Client: The target is the bifunctional dihydroneopterin aldolase/7,8-dihydroneopterin epimerase from Verrucomicrobiota, or possibly one domain of it.

Target sequence: MTTVNEIFIKALAVDVHIGVPDEERAQPQRIHLDITIIPRVPFDALDDDITRTVDYDAASQSIVRLAQARPRRLIETLASEISRMLVRDYPAASATVEIRKVILPNTKYVAVRHTAYAEE

Starting minibinder: NKFKEEVLEAYDLIMRGKAPSFRERFIARYVYYRFIVLGEEKFDLEDVEIIIDQVESRIDYLKKKGIDPSGLEKLLEVLKKIRKYLEEKEAKQ

In silico complex, binder last:
Amino acid sequence: MTTVNEIFIKALAVDVHIGVPDEERAQPQRIHLDITIIPRVPFDALDDDITRTVDYDAASQSIVRLAQARPRRLIETLASEISRMLVRDYPAASATVEIRKVILPNTKYVAVRHTAYAEE
Amino acid sequence: NKFKEEVLEAYDLIMRGKAPSFRERFIARYVYYRFIVLGEEKFDLEDVEIIIDQVESRIDYLKKKGIDPSGLEKLLEVLKKIRKYLEEKEAKQ
């Protein structure tokens, strides 16, 4: 069985203005993102050329910029926007974004996960 | 027992501080619930790492705004002691 080629960005920490209550959203809070990208070009077809794959350093910087560009109420919204940006702006067949938020004391965290697929 | 009094002292310092914001109040209550209410013995390395990360992020924010972070700094000091204790405990397994 052939394994799928995946690029992971794990526990990317970002300080963002997010939350339904105005008081929560007014000041930044730290969230963590786990991103899984399936590149369009398989690893063995890259010819060691970064332009053929998803540059995880550049992608990480784009994610932070998008997350910090404006406040949002829902982490669902942020997850959707990030995953869609990744497949739009990078050579990714799909991108899955999981966002973890620390807000409920009787849980370690809550999380959402969203997958976007590139259109052909 | 070992860290309970220090956690309560940090909690009191944060809550009695000058106008703690939503985030400071949340962090203090989060630690109180997980460490005191749920119990110290159920507080694991993942818990302490999650909370340290939240506290450090908030301290950085307060410093950038010129706001005194001493209550959160006290909490961070205690959390780092707890982390070291838990790391040593797991290393001896």
């Amino acid at each position: 069985m052939t394994t799928v080629n995946e690029i992971f960005i794990k526990a990317l920490a970002v300080d963002v203005h997010i939350g339904v209550p105005d008081e929560e959203r007014a000041q930044p809070q730290r969230i963590h993102l786990d991103i899984t990208i399936i590149p369009r070009v398989p690893f063995d077809a890259l010819d060691d050329d970064i332009t053929r794959t998803v540059d995880y350093d550049a992608a990480s910087q784009s994610i932070v910029r998008l997350a910090q560009a404006r406040p949002r109420r829902l982490i669902e919204t942020l997850a959707s926007e990030i995953s869609r940006m990744l497949v739009r702006d990078y050579p990714a067949a799909s991108a899955t974004v999981e966002i973890r938020k620390v807000i409920l004391p009787n849980t370690k965290y809550v999380a959402v996960r969203h997958t976007a697929y590139a259109e052909e | 027992n070992k860290f309970k009094e220090e956690v309560l002292e940090a909690y009191d310092l944060i809550m009695r501080g000058k106008a703690p914001s939503f985030r400071e109040r949340f962090i203090a209550r989060y630690v109180y619930y997980r460490f005191i209410v749920l119990g110290e013995e159920k507080f694991d390395l993942e818990d302490v790492e999650i909370i340290i990360d939240q506290v450090e992020s908030r301290i950085d924010y307060l410093k950038k705004k010129g706001i005194d972070p001493s209550g959160l700094e006290k909490l961070l000091e205690v959390l780092k002691k707890i982390r070291k204790y838990l790391e040593e405990k797991e290393a001896k397994q």

Consultant: Every structure and outcome here comes from computational prediction, not measurement.

Client: What does Y30I do in the binder's second helix?

Consultant: The modelled interface deteriorates. Binder Tyr30 rests against target Val102 and Pro105 and hydrogen-bonds to the backbone of Thr107 and Lys108. Isoleucine keeps only the Pro105 contact. Binder Arg34 gains backbone bonds to this target loop, but in this setting they apparently cannot replace the tyrosine's reach and hydroxyl. The starting design remains the incumbent, the best so far.

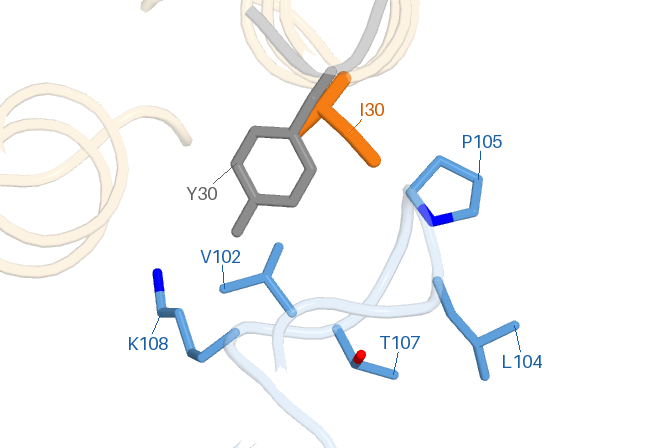
Y30I beside target Val102, Leu104, Pro105, Thr107 and Lys108, with the old side chain gray, the new one orange and target residues blue. In every panel, a dashed line is a polar contact in that particular model; only those that persist from model to model count as bonds in the text.

Client: And D47E, in the third helix?

Consultant: This mutant's modelled interface deteriorates too. Binder Asp47 forms a salt bridge with target Lys108, whereas glutamate touches the lysine without pairing with its charge. Binder Arg34 and Ile50 also lose their packing against it. The substitution preserves the negative charge, so the extra methylene probably misplaces the carboxylate.

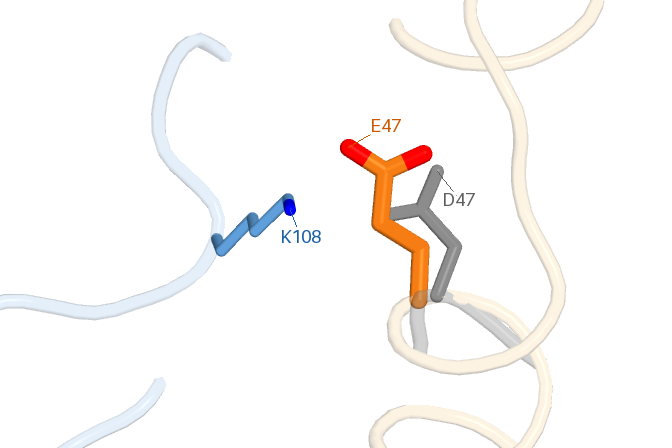
D47E with target Lys108.

Client: What about D53Q+S57Q?

Consultant: The modelled interface deteriorates sharply. Binder Asp53 makes a salt bridge to target Arg30 and a hydrogen bond to His32, while binder Ser57 bonds to target Asp15 and lies against Arg30. The mutant cannot be placed reliably on the target, so its contacts are unknown. Removing a charge and lengthening both side chains may disrupt this polar patch, but I cannot divide the blame.

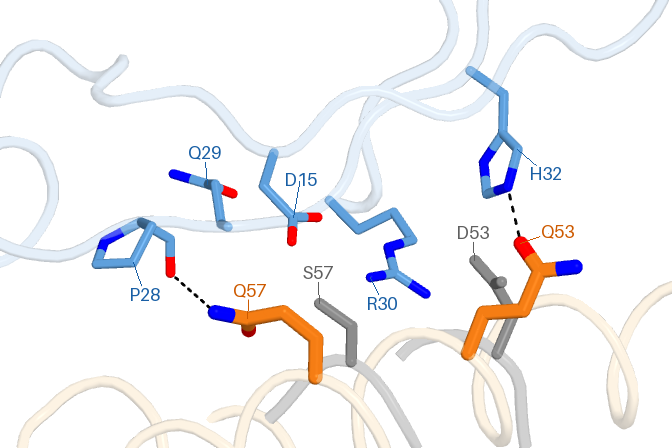
D53Q+S57Q near target Asp15, Pro28, Gln29, Arg30 and His32.

Client: How does R23L+D53E fare?

Consultant: It makes the modelled interface deteriorate. In the binder's second helix, Leu23 touches target Gln29 just as arginine does. Binder Glu53 keeps the salt bridge to target Arg30 and the bond to His32, but no longer nestles against that histidine. Binder Ser57 loses its bond to target Asp15, and binder Ile50 leaves Val102. The longer acid may unsettle its neighbours, although the leucine could also contribute.

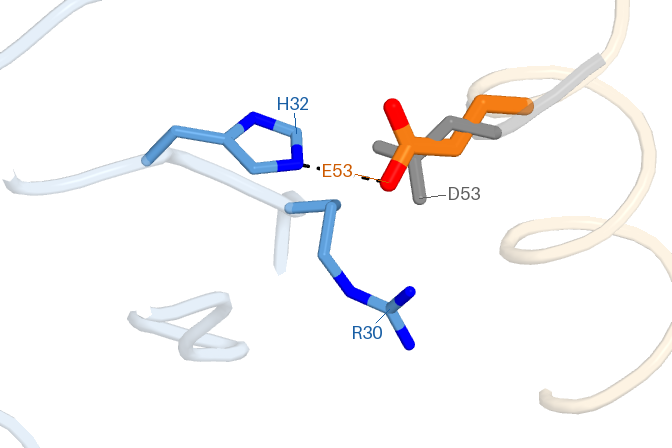
The D53E substitution with target Arg30 and His32.

Client: What happens with F26T?

Consultant: The modelled interface improves, and this mutant becomes the incumbent. In the second helix, binder Phe26 lies across target Val102 and Ile103, while threonine touches only Ile103. The contacts alone do not explain the gain. Perhaps a compact side chain lets the helix settle more comfortably against the target loop than a bulky ring does.

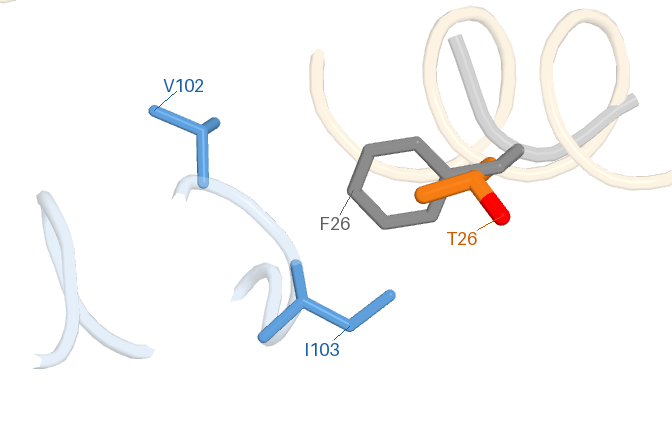
F26T beside target Val102 and Ile103.

Client: With Thr26 in place, what does Y30F do?

Consultant: Here the modelled interface deteriorates. In the incumbent, binder Tyr30 contacts target Val102, Leu104, Pro105 and Lys108, and bonds to the Lys108 backbone. Phenylalanine keeps most of that packing but loses Leu104 and the hydrogen bond. Binder Arg34 also gives up its bond to the target's Pro105 backbone. A ring in this position seems to benefit from a hydroxyl to anchor it.

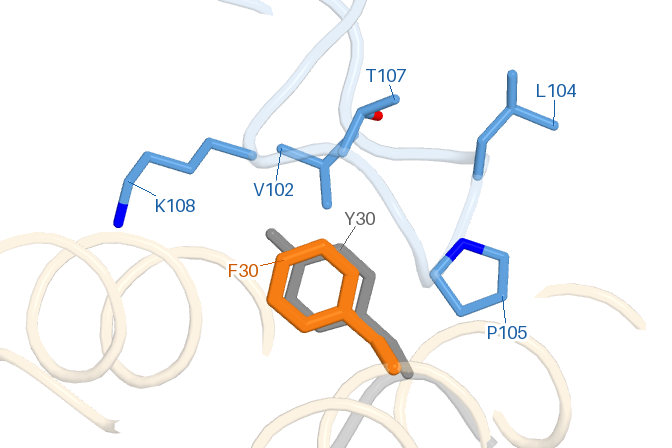
Y30F with target Val102, Leu104, Pro105, Thr107 and Lys108.

Client: And S57W?

Consultant: The result is a deterioration of the modelled interface. Like serine, binder Trp57 bonds to target Asp15 and touches Arg30, and it adds packing against Asp15, Pro28 and Gln29. Elsewhere, binder Tyr30 loses touch with target Leu104. The large indole may shift how the binder sits, so covering more surface need not mean fitting better.

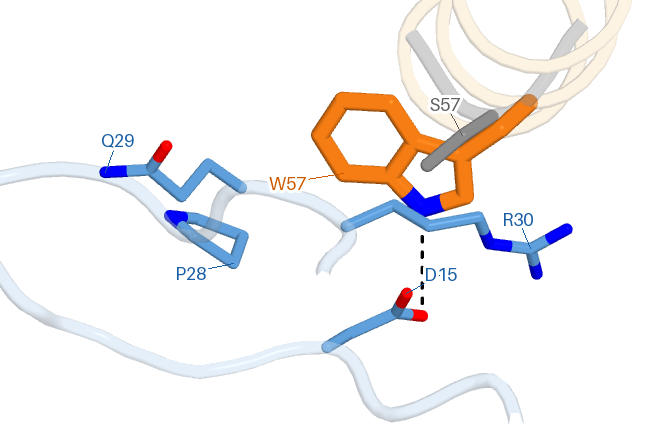
S57W among target Asp15, Pro28, Gln29 and Arg30.

Client: What comes of Y30I+R58Q?

Consultant: Together they improve the modelled interface, giving a new incumbent with Thr26, Ile30 and Gln58. Binder Ile30 gives up the tyrosine's backbone bond and sits against target Ile103 and Pro105. In the third helix, Gln58 trades arginine's bond with target Gln27 for one to the Pro28 backbone. Binder Arg34 gains a bond to the target's Leu104 backbone and no longer crowds the like-charged Lys108. Binder Asp47 adds packing against that lysine, although binder Glu46 loses its salt bridge to it.

Y30I alone is unfavorable in the starting design, so the difference could come from Gln58, from having Thr26 one helical turn away, or from both. Neither substitution can take the credit by itself.

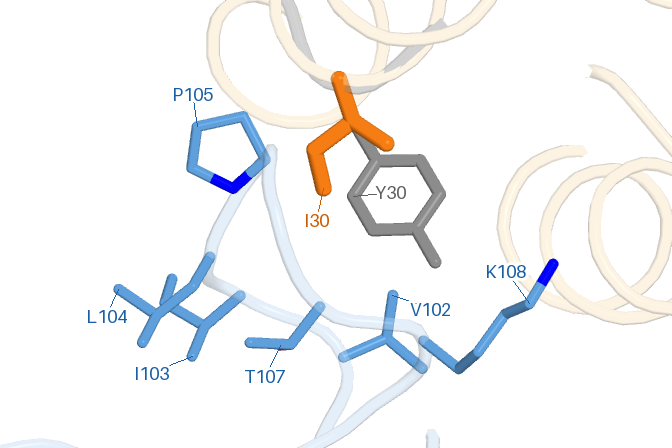
The Y30I substitution with target Val102, Ile103, Leu104, Pro105, Thr107 and Lys108.

Client: What does L8E do in the first helix?

Consultant: The modelled interface is essentially unchanged. Neither leucine nor glutamate at binder position 8 makes lasting contact with the target, which probably explains why swapping a hydrophobic side chain for an acid matters so little. The incumbent keeps Leu8.

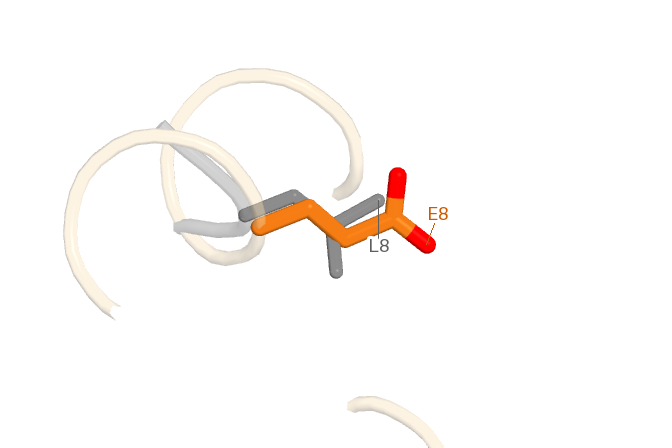
L8E, with no target residue close enough to draw.

Client: And R29T+E77K?

Consultant: The modelled interface holds about level. Binder Arg29, in the second helix, has no persistent partner on the target, and threonine only grazes target Pro105. Binder position 77, in the fourth helix, stays clear of the target with either charge. The incumbent stands.

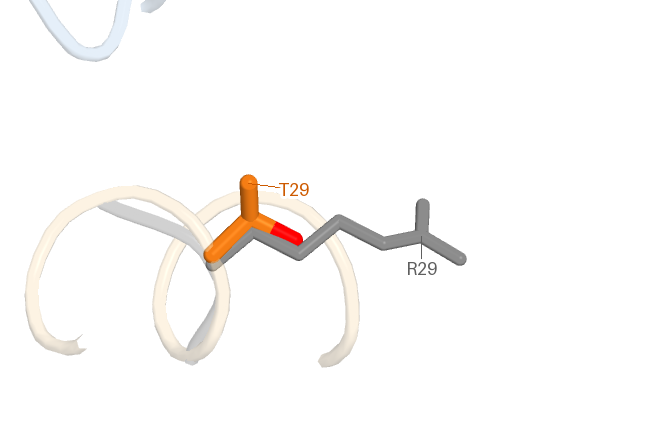
The R29T substitution, with no target residue near enough to show.

Client: How about R16N+R29D?

Consultant: Again there is no appreciable change in the modelled interface. Binder position 16, in the first helix, engages the target as neither arginine nor asparagine, and binder Asp29 merely brushes target Pro105. Both arginines appear dispensable for the interface, but the mutant offers no reason to replace the incumbent.

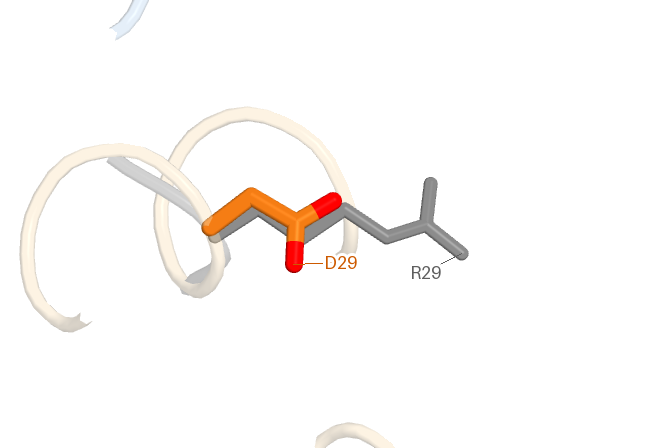
The R29D substitution, with no target residue within drawing range.

Client: What is the effect of R34N?

Consultant: The modelled interface deteriorates severely. From the second helix, binder Arg34 hydrogen-bonds to the backbone of target Leu104, Pro105 and Thr107. Asparagine retains only the Pro105 bond. Arginine is long, and its guanidinium group can donate to several backbone carbonyls at once, so it probably clasps this loop in a way a short amide cannot.

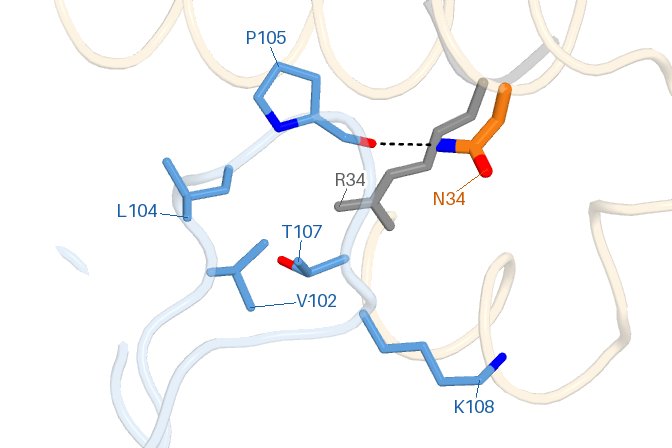
R34N facing target Val102, Leu104, Pro105, Thr107 and Lys108.

Client: What about D47Y+Y61S?

Consultant: A large deterioration of the modelled interface follows. Binder Tyr47 still touches target Lys108 but cannot form aspartate's salt bridge. Further along the third helix, Tyr61 covers target Gln27 and Pro28, whereas serine hardly reaches Pro28. Binder Glu46 regains its salt bridge to the lysine, while binder Arg34 loses its bond to target Leu104. The trouble at position 47 echoes D47E, but the missing ring at 61 may matter as well.

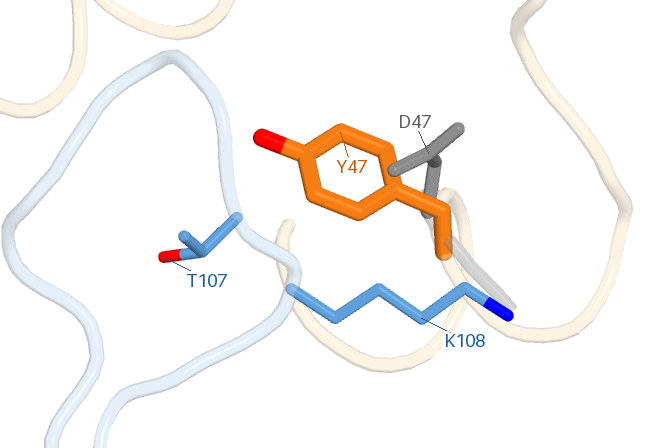
The D47Y substitution beside target Thr107 and Lys108.

Client: And I67K?

Consultant: It leaves the modelled interface much as it is. Position 67 lies in a binder loop, where neither isoleucine nor lysine has a regular contact with the target. The added charge seems to find nothing to pair with across the interface, and Ile67 stays.

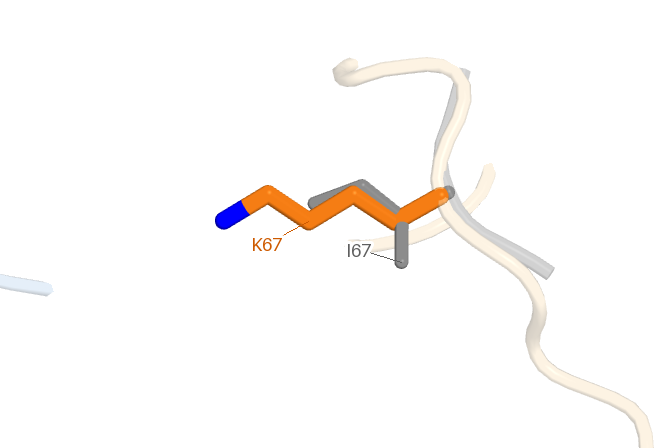
I67K, with no target residue close enough to appear.

Client: How does F22R+Q58Y turn out?

Consultant: With this pair the modelled interface deteriorates. Binder Phe22, in the second helix, lies against target Glu23, Glu24 and Ile103. Arginine keeps the glutamates and reaches Pro21, but loses Ile103 and forms no salt bridge despite the nearby acids. Binder Tyr58 leans on target Gln27 in place of glutamine's bond to the Pro28 backbone. Binder Tyr61 loses that Gln27 contact, perhaps displaced by the new ring, and binder Ser57 loses its bond to target Asp15. Either substitution could be responsible.

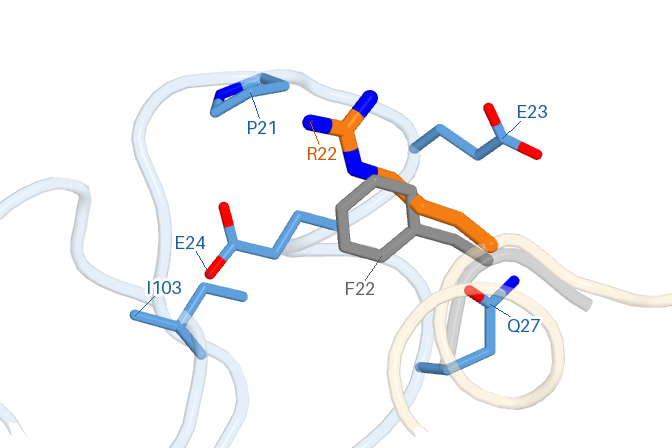
The F22R substitution with target Pro21, Glu23, Glu24, Gln27 and Ile103.

Client: What does R29T do on its own?

Consultant: The modelled interface stays about the same. Neither arginine nor threonine at binder position 29 keeps in contact with the target, consistent with the other mutants at this site. The incumbent is retained.

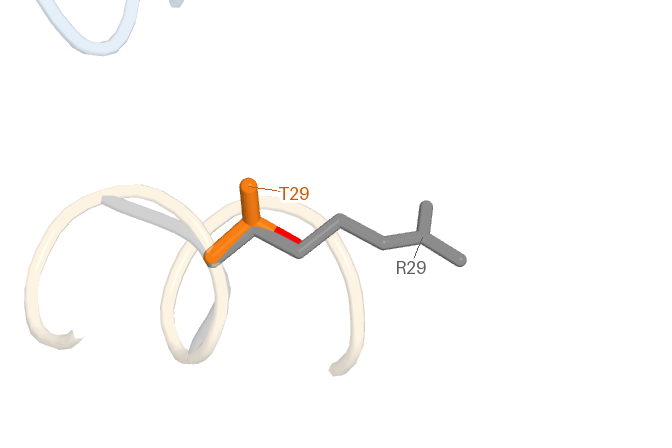
R29T alone, with no target residue near enough to draw.

Client: Which design is best overall?

Consultant: The one carrying F26T+Y30I+R58Q. Its modelled interface improves greatly on the start and is predicted with confidence, though real binding remains unknown.

Final sequence: NKFKEEVLEAYDLIMRGKAPSFRERTIARIVYYRFIVLGEEKFDLEDVEIIIDQVESQIDYLKKKGIDPSGLEKLLEVLKKIRKYLEEKEAKQ

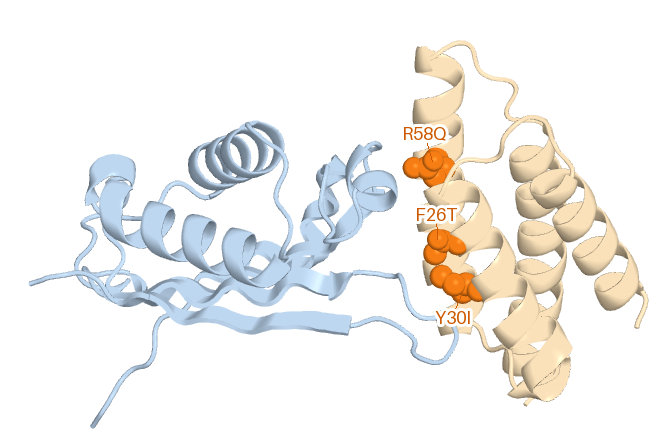
The whole final complex, with the target pale blue, the binder pale orange and side chains that differ from the start as orange spheres.

Client: So what does this target want from a binder?

Consultant: The predictions favor a grip on the target loop from Val102 to Lys108. The clearest requirement is a long hydrogen-bond donor, arginine, at binder position 34 to hold its backbone. A short acid, Asp47, suits target Lys108, with binder Asp44 also pairing with that charge. Compact binder Thr26 fits against target Ile103, and binder Tyr33 and Ile50 add packing along the loop. Position 30 depends on context: isoleucine is favored in company with Thr26 and Gln58, while tyrosine does better in the other comparisons.

Along the third helix, the predictions favor Asp53 facing target Arg30 and His32, small polar Ser57 facing Asp15, and the amides Gln54 and Gln58 bonding to target backbone. Binder rings at 61 and 22 cover target Pro28 and the Glu23 region respectively. The evidence for 22, 53, 58 and 61 comes from paired substitutions, so it is less certain.

Binder positions 8, 16, 29, 67 and 77 make little difference with the residues tried. The predictions argue against shortening Arg34, lengthening or neutralizing the acids at 47 and 53, and putting bulky rings at 26 or 57.